# Side-chain changes in a minibinder for a DUF4426 domain-containing protein

The starting design is a lysine-rich minibinder of 91 residues and three helices, with no reliably defined position on its target, a DUF4426 domain-containing protein from Alkalimonas. All structures and effects described here are computed at the binding interface, not measured.

Target: MKFWLACLLSLLAWSVQAEQKQTLGPWDVHYLAFNATFLTPEVARSYGIERSRFTGIVNLSVLSSEDQSAQQVNVTGTARNLLGQQRTLRFQQVRDGAAIYYFAPLTIRNEELWRFDIQLQQGNEQQRLRFEHTYYID

Starting design: MNIKEILILIKIVQALIKAMKSGGGKKPRKVAKKVVKKAKKIQKKQIKSVWTEALSSKKSKDPKDPIRFLKYMQAVTRLKKLIHKLKKALK

Computed backbone of the complex, before any changes:
């Protein structure tokens, strides 16, 4: 027991995970997929999100790479699982002070991998964000 | 905000998974069971704490505030994945 504890403590200095971010043209796009149950009931209600065990969320924030200002963009996209089922992501914009978030809900199952293909448009600027995520349900 | 606790727990779970894969015997498995039980309570407490702080601050003018929230939620999501892997290794 004591030997394992010392080993575990020594490993604490190693791991730093970078934020999920892609620099796409003039934008730093921060993205995250997470379970709707990570929202409090109050937050989920105010964003119009069903707080269900079977709801996943795709969340984006688009910042200018130059000055880090929050950007209002048009967001569309799809999610595809390994069975070839495809869903349209319907993003809602939420403002919280100077922050601008984009949230889209998705019906999920335990251990289900989804591949996201998201288009960002602002005037003549168009960018494509692709990433994947596996949801876990308790 | 107790993001440090979540990051520490992530490192502990990673080390436990590695130790169990190398055939570490009964001691890592006993620790892993304790960590799994504790992780659910910690995760719920941290989510509530973050949203309590976020809801009480209506004066954020920093465009990077979404990044702080996303960074925390990224850590919580990563821990959930690792706990799932640890549970599979315990079976």

Each variant is compared with the working design, the best one so far.

## Thr77Arg + Arg78Pro

Neither of these third-helix residues has an assignable partner. The predicted interaction with the target suffers. The binder remains unplaced, and the proline may disrupt its helix.

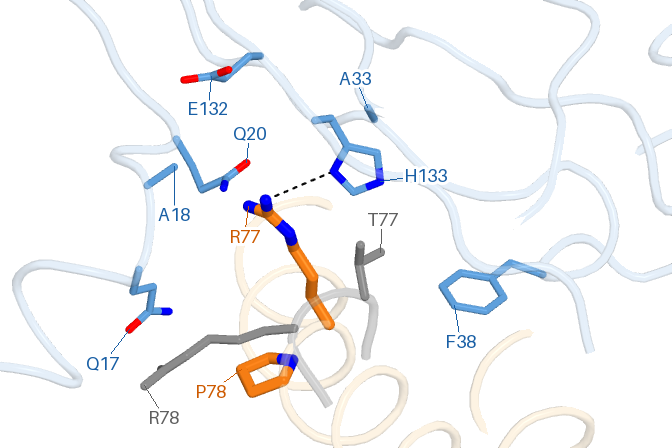
Thr77Arg + Arg78Pro near target Ala33, Phe38 and His133, with old side chains gray, new ones orange and target residues blue. In every panel, a dashed line is a polar contact in that particular model; the text follows the consensus of the predictions, so the two can differ.

## Trp51Arg

Trp51, in the second helix, likewise has no defined contacts. With arginine, the binder is expected to bind worse. It still finds no settled position, so contacts offer no explanation.

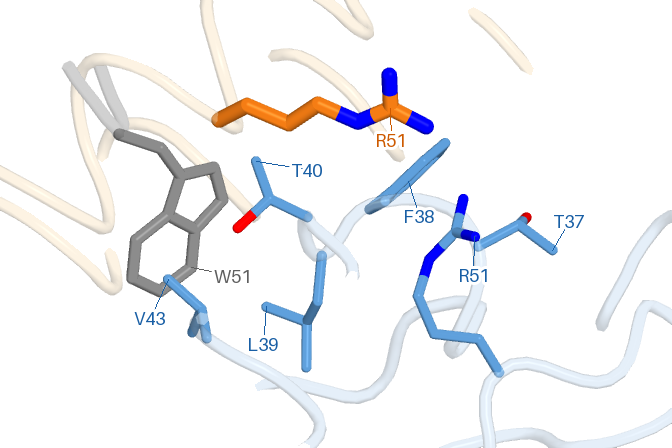
Trp51Arg near target Phe38, Thr40 and Val43.

## Leu55Ser + Asp62Asn

Leu55 lies in the second helix and Asp62 in the following loop, both without known partners. The prediction is a worse binder, whose placement stays uncertain.

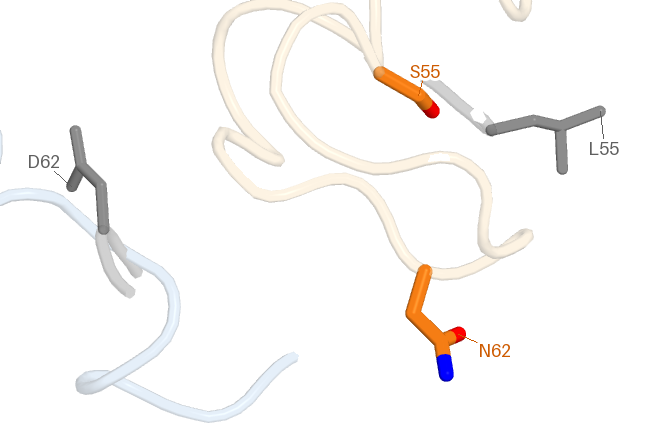
Leu55Ser + Asp62Asn, the old binder laid onto the new pose, with no target residue close enough to draw.

## Trp51Arg + Leu70Tyr

Trp51Arg returns alongside a change at Leu70, a third-helix residue with no established contacts. The pair seems to help predicted binding and becomes the working design.

A defined interface appears. Arg51 rests on target Thr40 and Val43 and forms a salt bridge with Glu42. Tyr70 lies across the target's strands at His30 to Leu32, Asn59 to Ser61 and Tyr101, hydrogen-bonding to Asn59 and the backbone of Leu60 and Ser61. Since Trp51Arg alone ranked worse, tyrosine probably makes the difference, combining a broad ring with a hydroxyl anchor.

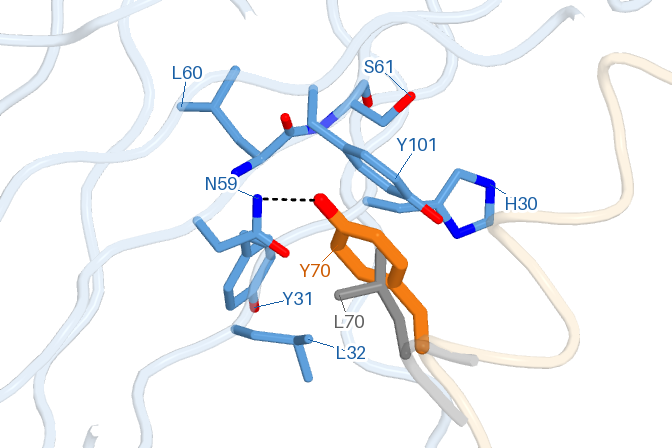
Leu70Tyr among target His30, Leu32, Asn59, Ser61 and Tyr101.

## Lys11Glu + Gln43Glu + Lys58Ser

Lys11, in the first helix, grazes target Leu12, while the second helix's Gln43 and Lys58 meet target Phe38 and Asp96, respectively. These changes make modelled binding much weaker, and the defined placement disappears. Each removes positive charge or adds negative charge, which may suit this acidic surface poorly.

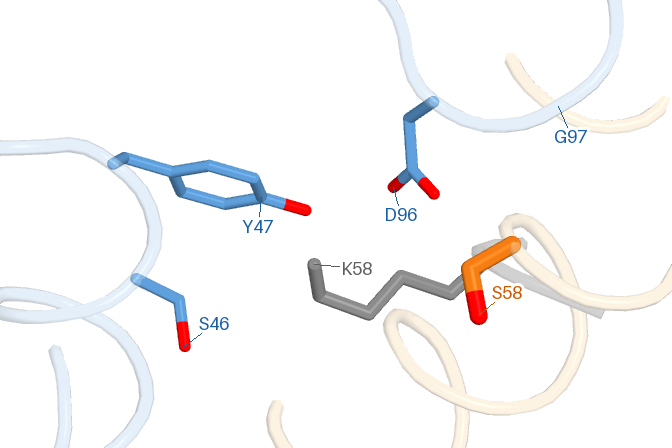
Lys58Ser near target Ser46, Tyr47 and Asp96.

## Ala54Gln + Pro66Leu

Ala54 touches target Val43, and Pro66, in the third helix, touches target Ala99 and Tyr101. The predicted strength of binding shrinks. Gln54 only brushes the target around Phe38 to Val43, while Leu66 meets target Ser61 and Tyr101. The binder shifts and loses its salt bridge to target Glu42, perhaps because one of the larger side chains fits badly.

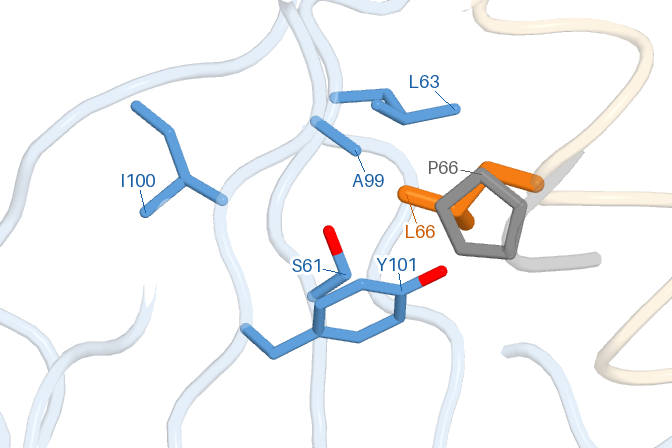
Pro66Leu near target Ser61, Ala99 and Tyr101.

## Pro66Met

Here Pro66, against target Ala99 and Tyr101, changes alone. The computed interaction benefits greatly, and the change is kept. Methionine retains both partners and also reaches target His30, Ser61 and Leu63. Its flexible, unbranched chain probably fills space that proline leaves empty and that branched leucine may fit less readily.

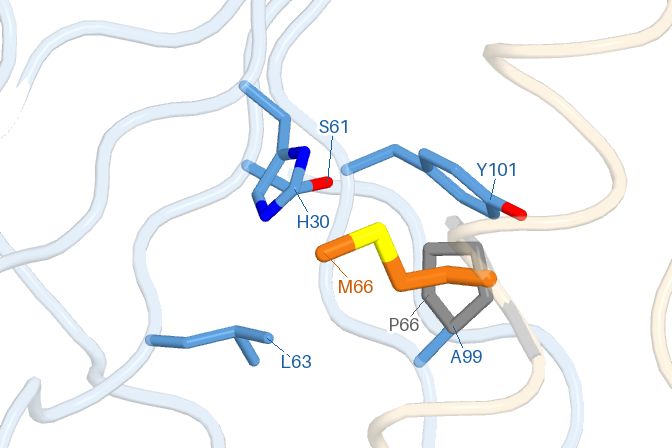
Pro66Met among target His30, Ser61, Leu63, Ala99 and Tyr101.

## Pro63Ile

Pro63 begins the third helix, against target loop residues Ser69, Ala70 and Ala98. With isoleucine, the binder ends up binding far worse in the model and can no longer be placed reliably. The compact, rigid proline may both shape the helix start and fit between these loops.

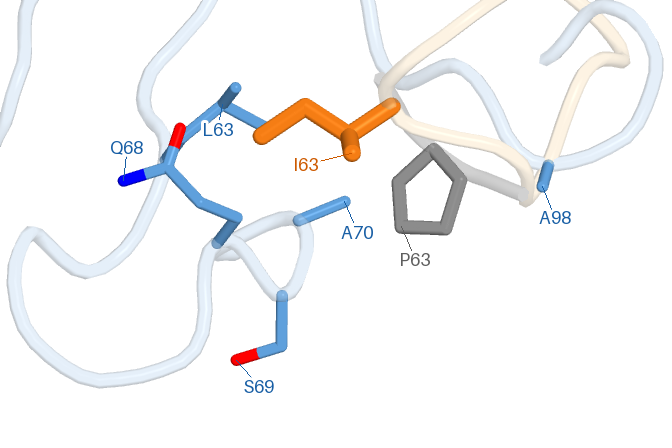
Pro63Ile laid onto the earlier pose, near target Ser69, Ala70 and Ala98.

## Ser56His

Ser56, in the second helix, lightly touches target Asp96 and Tyr101. The prediction is a much worse binder, without a settled position. There may be too little room for a ring.

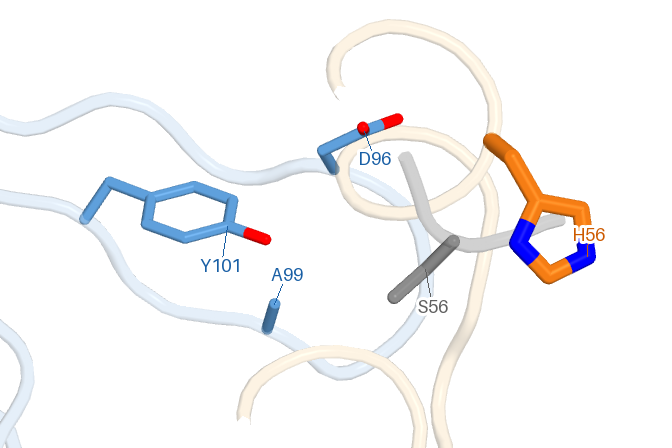
Ser56His laid onto the earlier pose, near target Asp96, Ala99 and Tyr101.

## Lys11Arg + Ile47Leu + Ile67Val

Lys11 now has no consistent partner, Ile47 rests on target Thr37, Phe38 and Thr40, and Ile67 on target His30. The combination seems to hurt predicted binding badly. Arg11 skims the target around Leu12, Val67 keeps target His30, and Leu47 keeps only target Phe38. Pro63 also leaves target Ser69 and Ala70. Looser packing is a plausible cause, though no single change can be blamed.

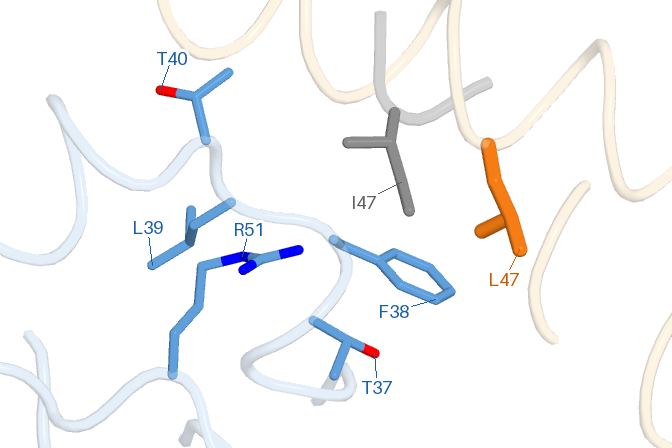
Ile47Leu near target Thr37, Phe38 and Thr40.

## Lys80His

Lys80, in the third helix, lies against target Phe38 and Tyr136 and forms a salt bridge with Asp138. Histidine makes predicted binding stronger and is carried forward. It keeps both aromatic neighbours, and now presses against and hydrogen-bonds to target Asp138. A polar ring apparently suits this partly aromatic, partly acidic site better than a flexible charged chain.

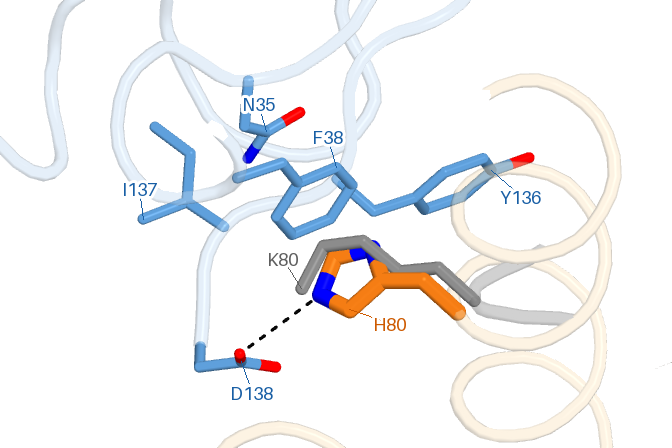
Lys80His beside target Phe38, Tyr136 and Asp138.

## Leu7Tyr + Phe69Trp + Lys91Gln

Leu7 and the terminal Lys91 have no lasting contacts, whereas Phe69, in the third helix, meets target Phe34, Tyr101 and Phe103. The computed strength of binding grows, and all three changes enter the working design.

Tyr7 and Gln91 find no steady partners. Trp69 exchanges target Phe103 for Tyr47 and hydrogen-bonds to target Asn59. A larger ring with a hydrogen-bond donor plausibly suits this aromatic patch, but its contribution is not isolated.

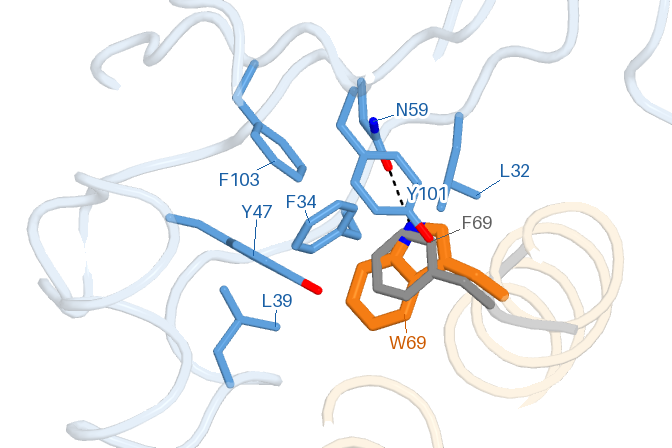
Phe69Trp among target Phe34, Tyr47, Asn59, Tyr101 and Phe103.

## Ser57His + Lys58Arg + Pro63Ile

Ser57 hydrogen-bonds to target Asp96 and Tyr101, Lys58 forms a salt bridge with that aspartate, and Pro63 sits against the target's loops. The modelled interaction suffers severely. The binder docks differently: His57 has no steady partner, Arg58 grazes target Thr40, and Ile63 moves to target Val43, Tyr47, Asp96, Tyr101 and Phe103. Losing the proline, already costly alone, may suffice to explain this.

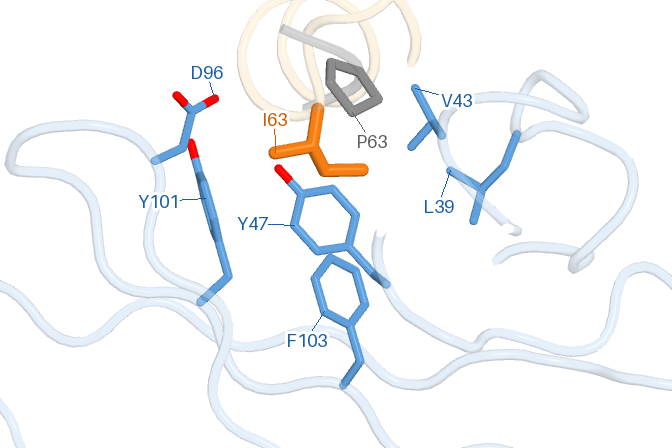
Pro63Ile, the old binder laid onto the new pose, near target Val43, Tyr47 and Tyr101.

## Lys11Arg + Pro63Ile

Lys11 brushes target Leu12, and Pro63 contacts target Ser69, Ala70 and Ala98. The binder is expected to bind far worse. It is again repositioned, with Ile63 in the same patch around target Tyr47 and Arg11 against target Leu12, Ser15 and Ala18. The recurrence points to the shared isoleucine.

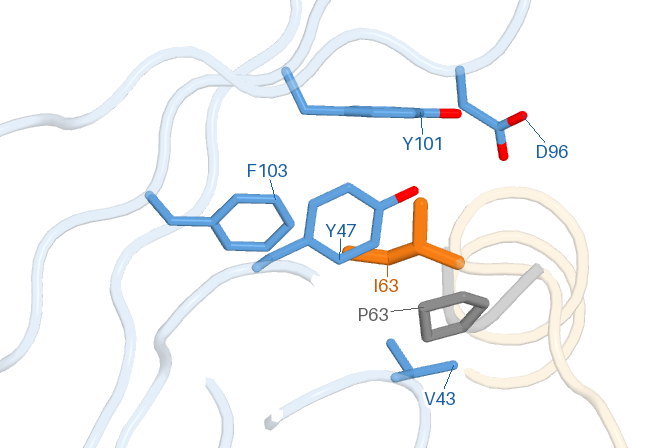
Pro63Ile, the old binder laid onto the new pose, near target Tyr47, Asp96 and Phe103.

## Lys11Glu + His80Leu + Lys81Trp

Lys11 grazes target Leu12, His80 lies against target Phe38, Tyr136 and Asp138, and Lys81 touches target Tyr136. The prediction is a far worse binder with no defined placement. Leucine cannot hydrogen-bond to the aspartate, but the altered charge or bulky tryptophan could also be responsible.

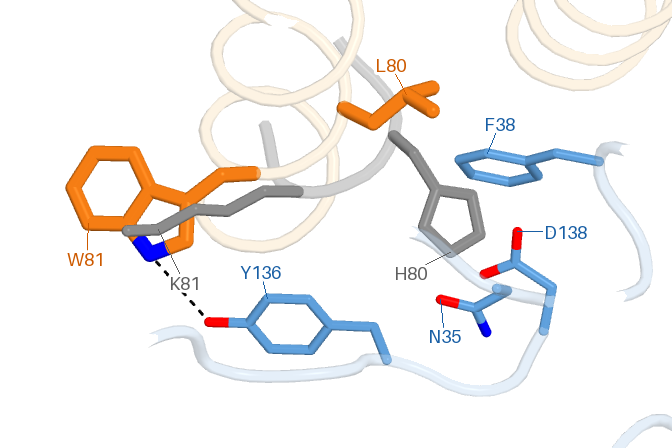
His80Leu + Lys81Trp near target Phe38, Tyr136 and Asp138.

## Val50Arg + His80Gln

Val50, in the second helix, skims target Phe38 and Leu39, while His80 hydrogen-bonds to target Asp138. The pair seems to hurt computed binding greatly.

Arg50 gains a salt bridge with target Glu42, and Gln80 hydrogen-bonds to target Asn35 and the Tyr136 backbone. However, the bond from position 80 to target Asp138 is lost, and Ile47 leaves target Phe38 and Thr40. The new polar contacts apparently cannot repay these losses.

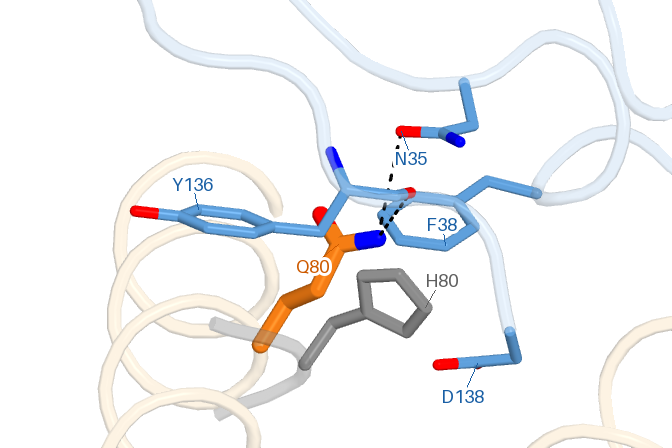
His80Gln near target Asn35, Phe38, Tyr136 and Asp138.

## Pro63Ile

Pro63, still against target Ser69, Ala70 and Ala98, now changes alone in the updated working design. This makes predicted binding much weaker. Ile63 again settles around target Tyr47 and Tyr101 in a different docking arrangement, so this change is enough to displace the binder.

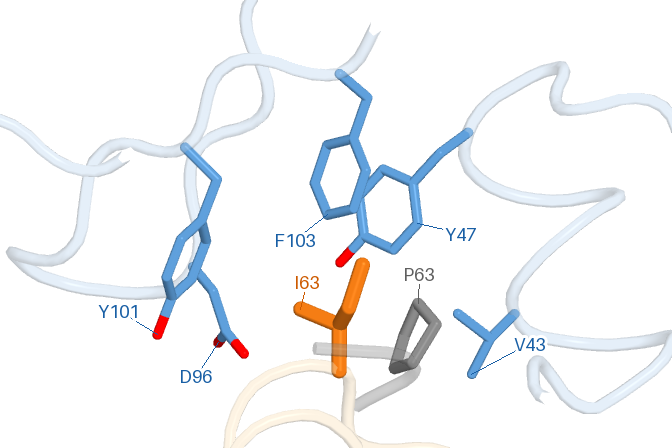
Pro63Ile, the old binder laid onto the new pose, near target Val43, Tyr47, Tyr101 and Phe103.

## Lys58Arg

Lys58 rests against target Asp96 in a salt bridge. With arginine, the predicted strength of binding persists about as before, and lysine is retained. Arg58 preserves the bridge and hydrogen-bonds to target Ser46, perhaps offsetting the lost bonds from Ser57 to target Tyr101 and from Ser60 to target Ala98.

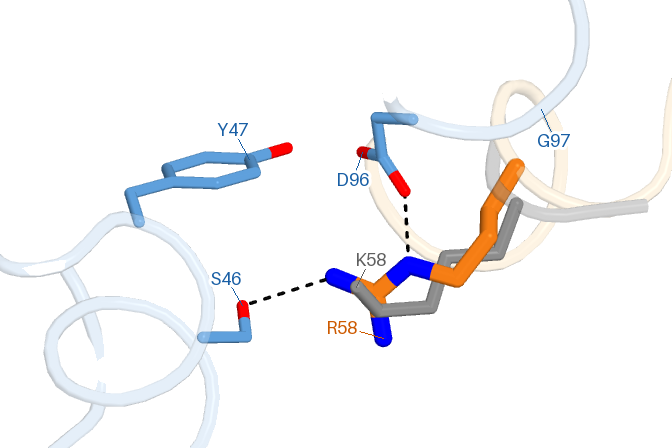
Lys58Arg near target Ser46, Tyr47 and Asp96.

## The resulting design and the target's preferences

The best design carries Leu7Tyr + Trp51Arg + Pro66Met + Phe69Trp + Leu70Tyr + Lys80His + Lys91Gln. Its interface is confidently modelled, and its predicted binding far exceeds that of the start.

Final design: MNIKEIYILIKIVQALIKAMKSGGGKKPRKVAKKVVKKAKKIQKKQIKSVRTEALSSKKSKDPKDMIRWYKYMQAVTRLHKLIHKLKKALQ

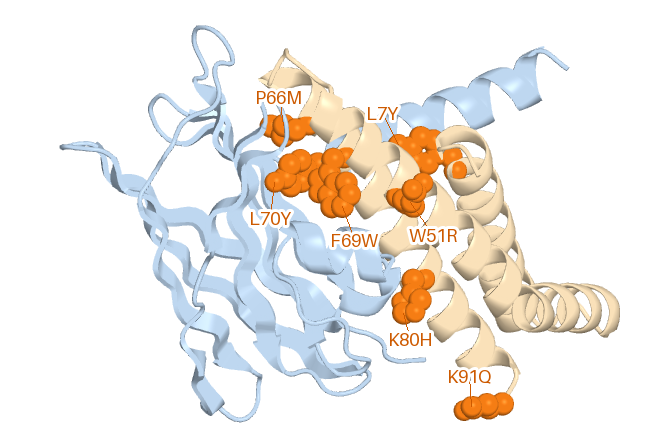
The final complex, with the target pale blue, the binder pale orange and changed side chains as orange spheres.

The predictions favor a third helix laid across the target's strands, with flexible methionine at binder position 66, tyrosine at 70 to pack and hydrogen-bond, and, less certainly, tryptophan at 69. Proline is preferred at 63, against the target's loops, and histidine at 80, beside target Phe38, Tyr136 and Asp138. The second helix adds hydrophobic packing through Ile47, hydrogen bonds through Ser57, and positive side chains at 51 and 58 for target Glu42 and Asp96, with lysine or arginine serving at 58.

The clearest changes to avoid are isoleucine at binder position 63 and histidine at 56. Combinations that add negative charge, replace His80 or disturb Ile47 are also disfavored, although their individual effects remain unresolved.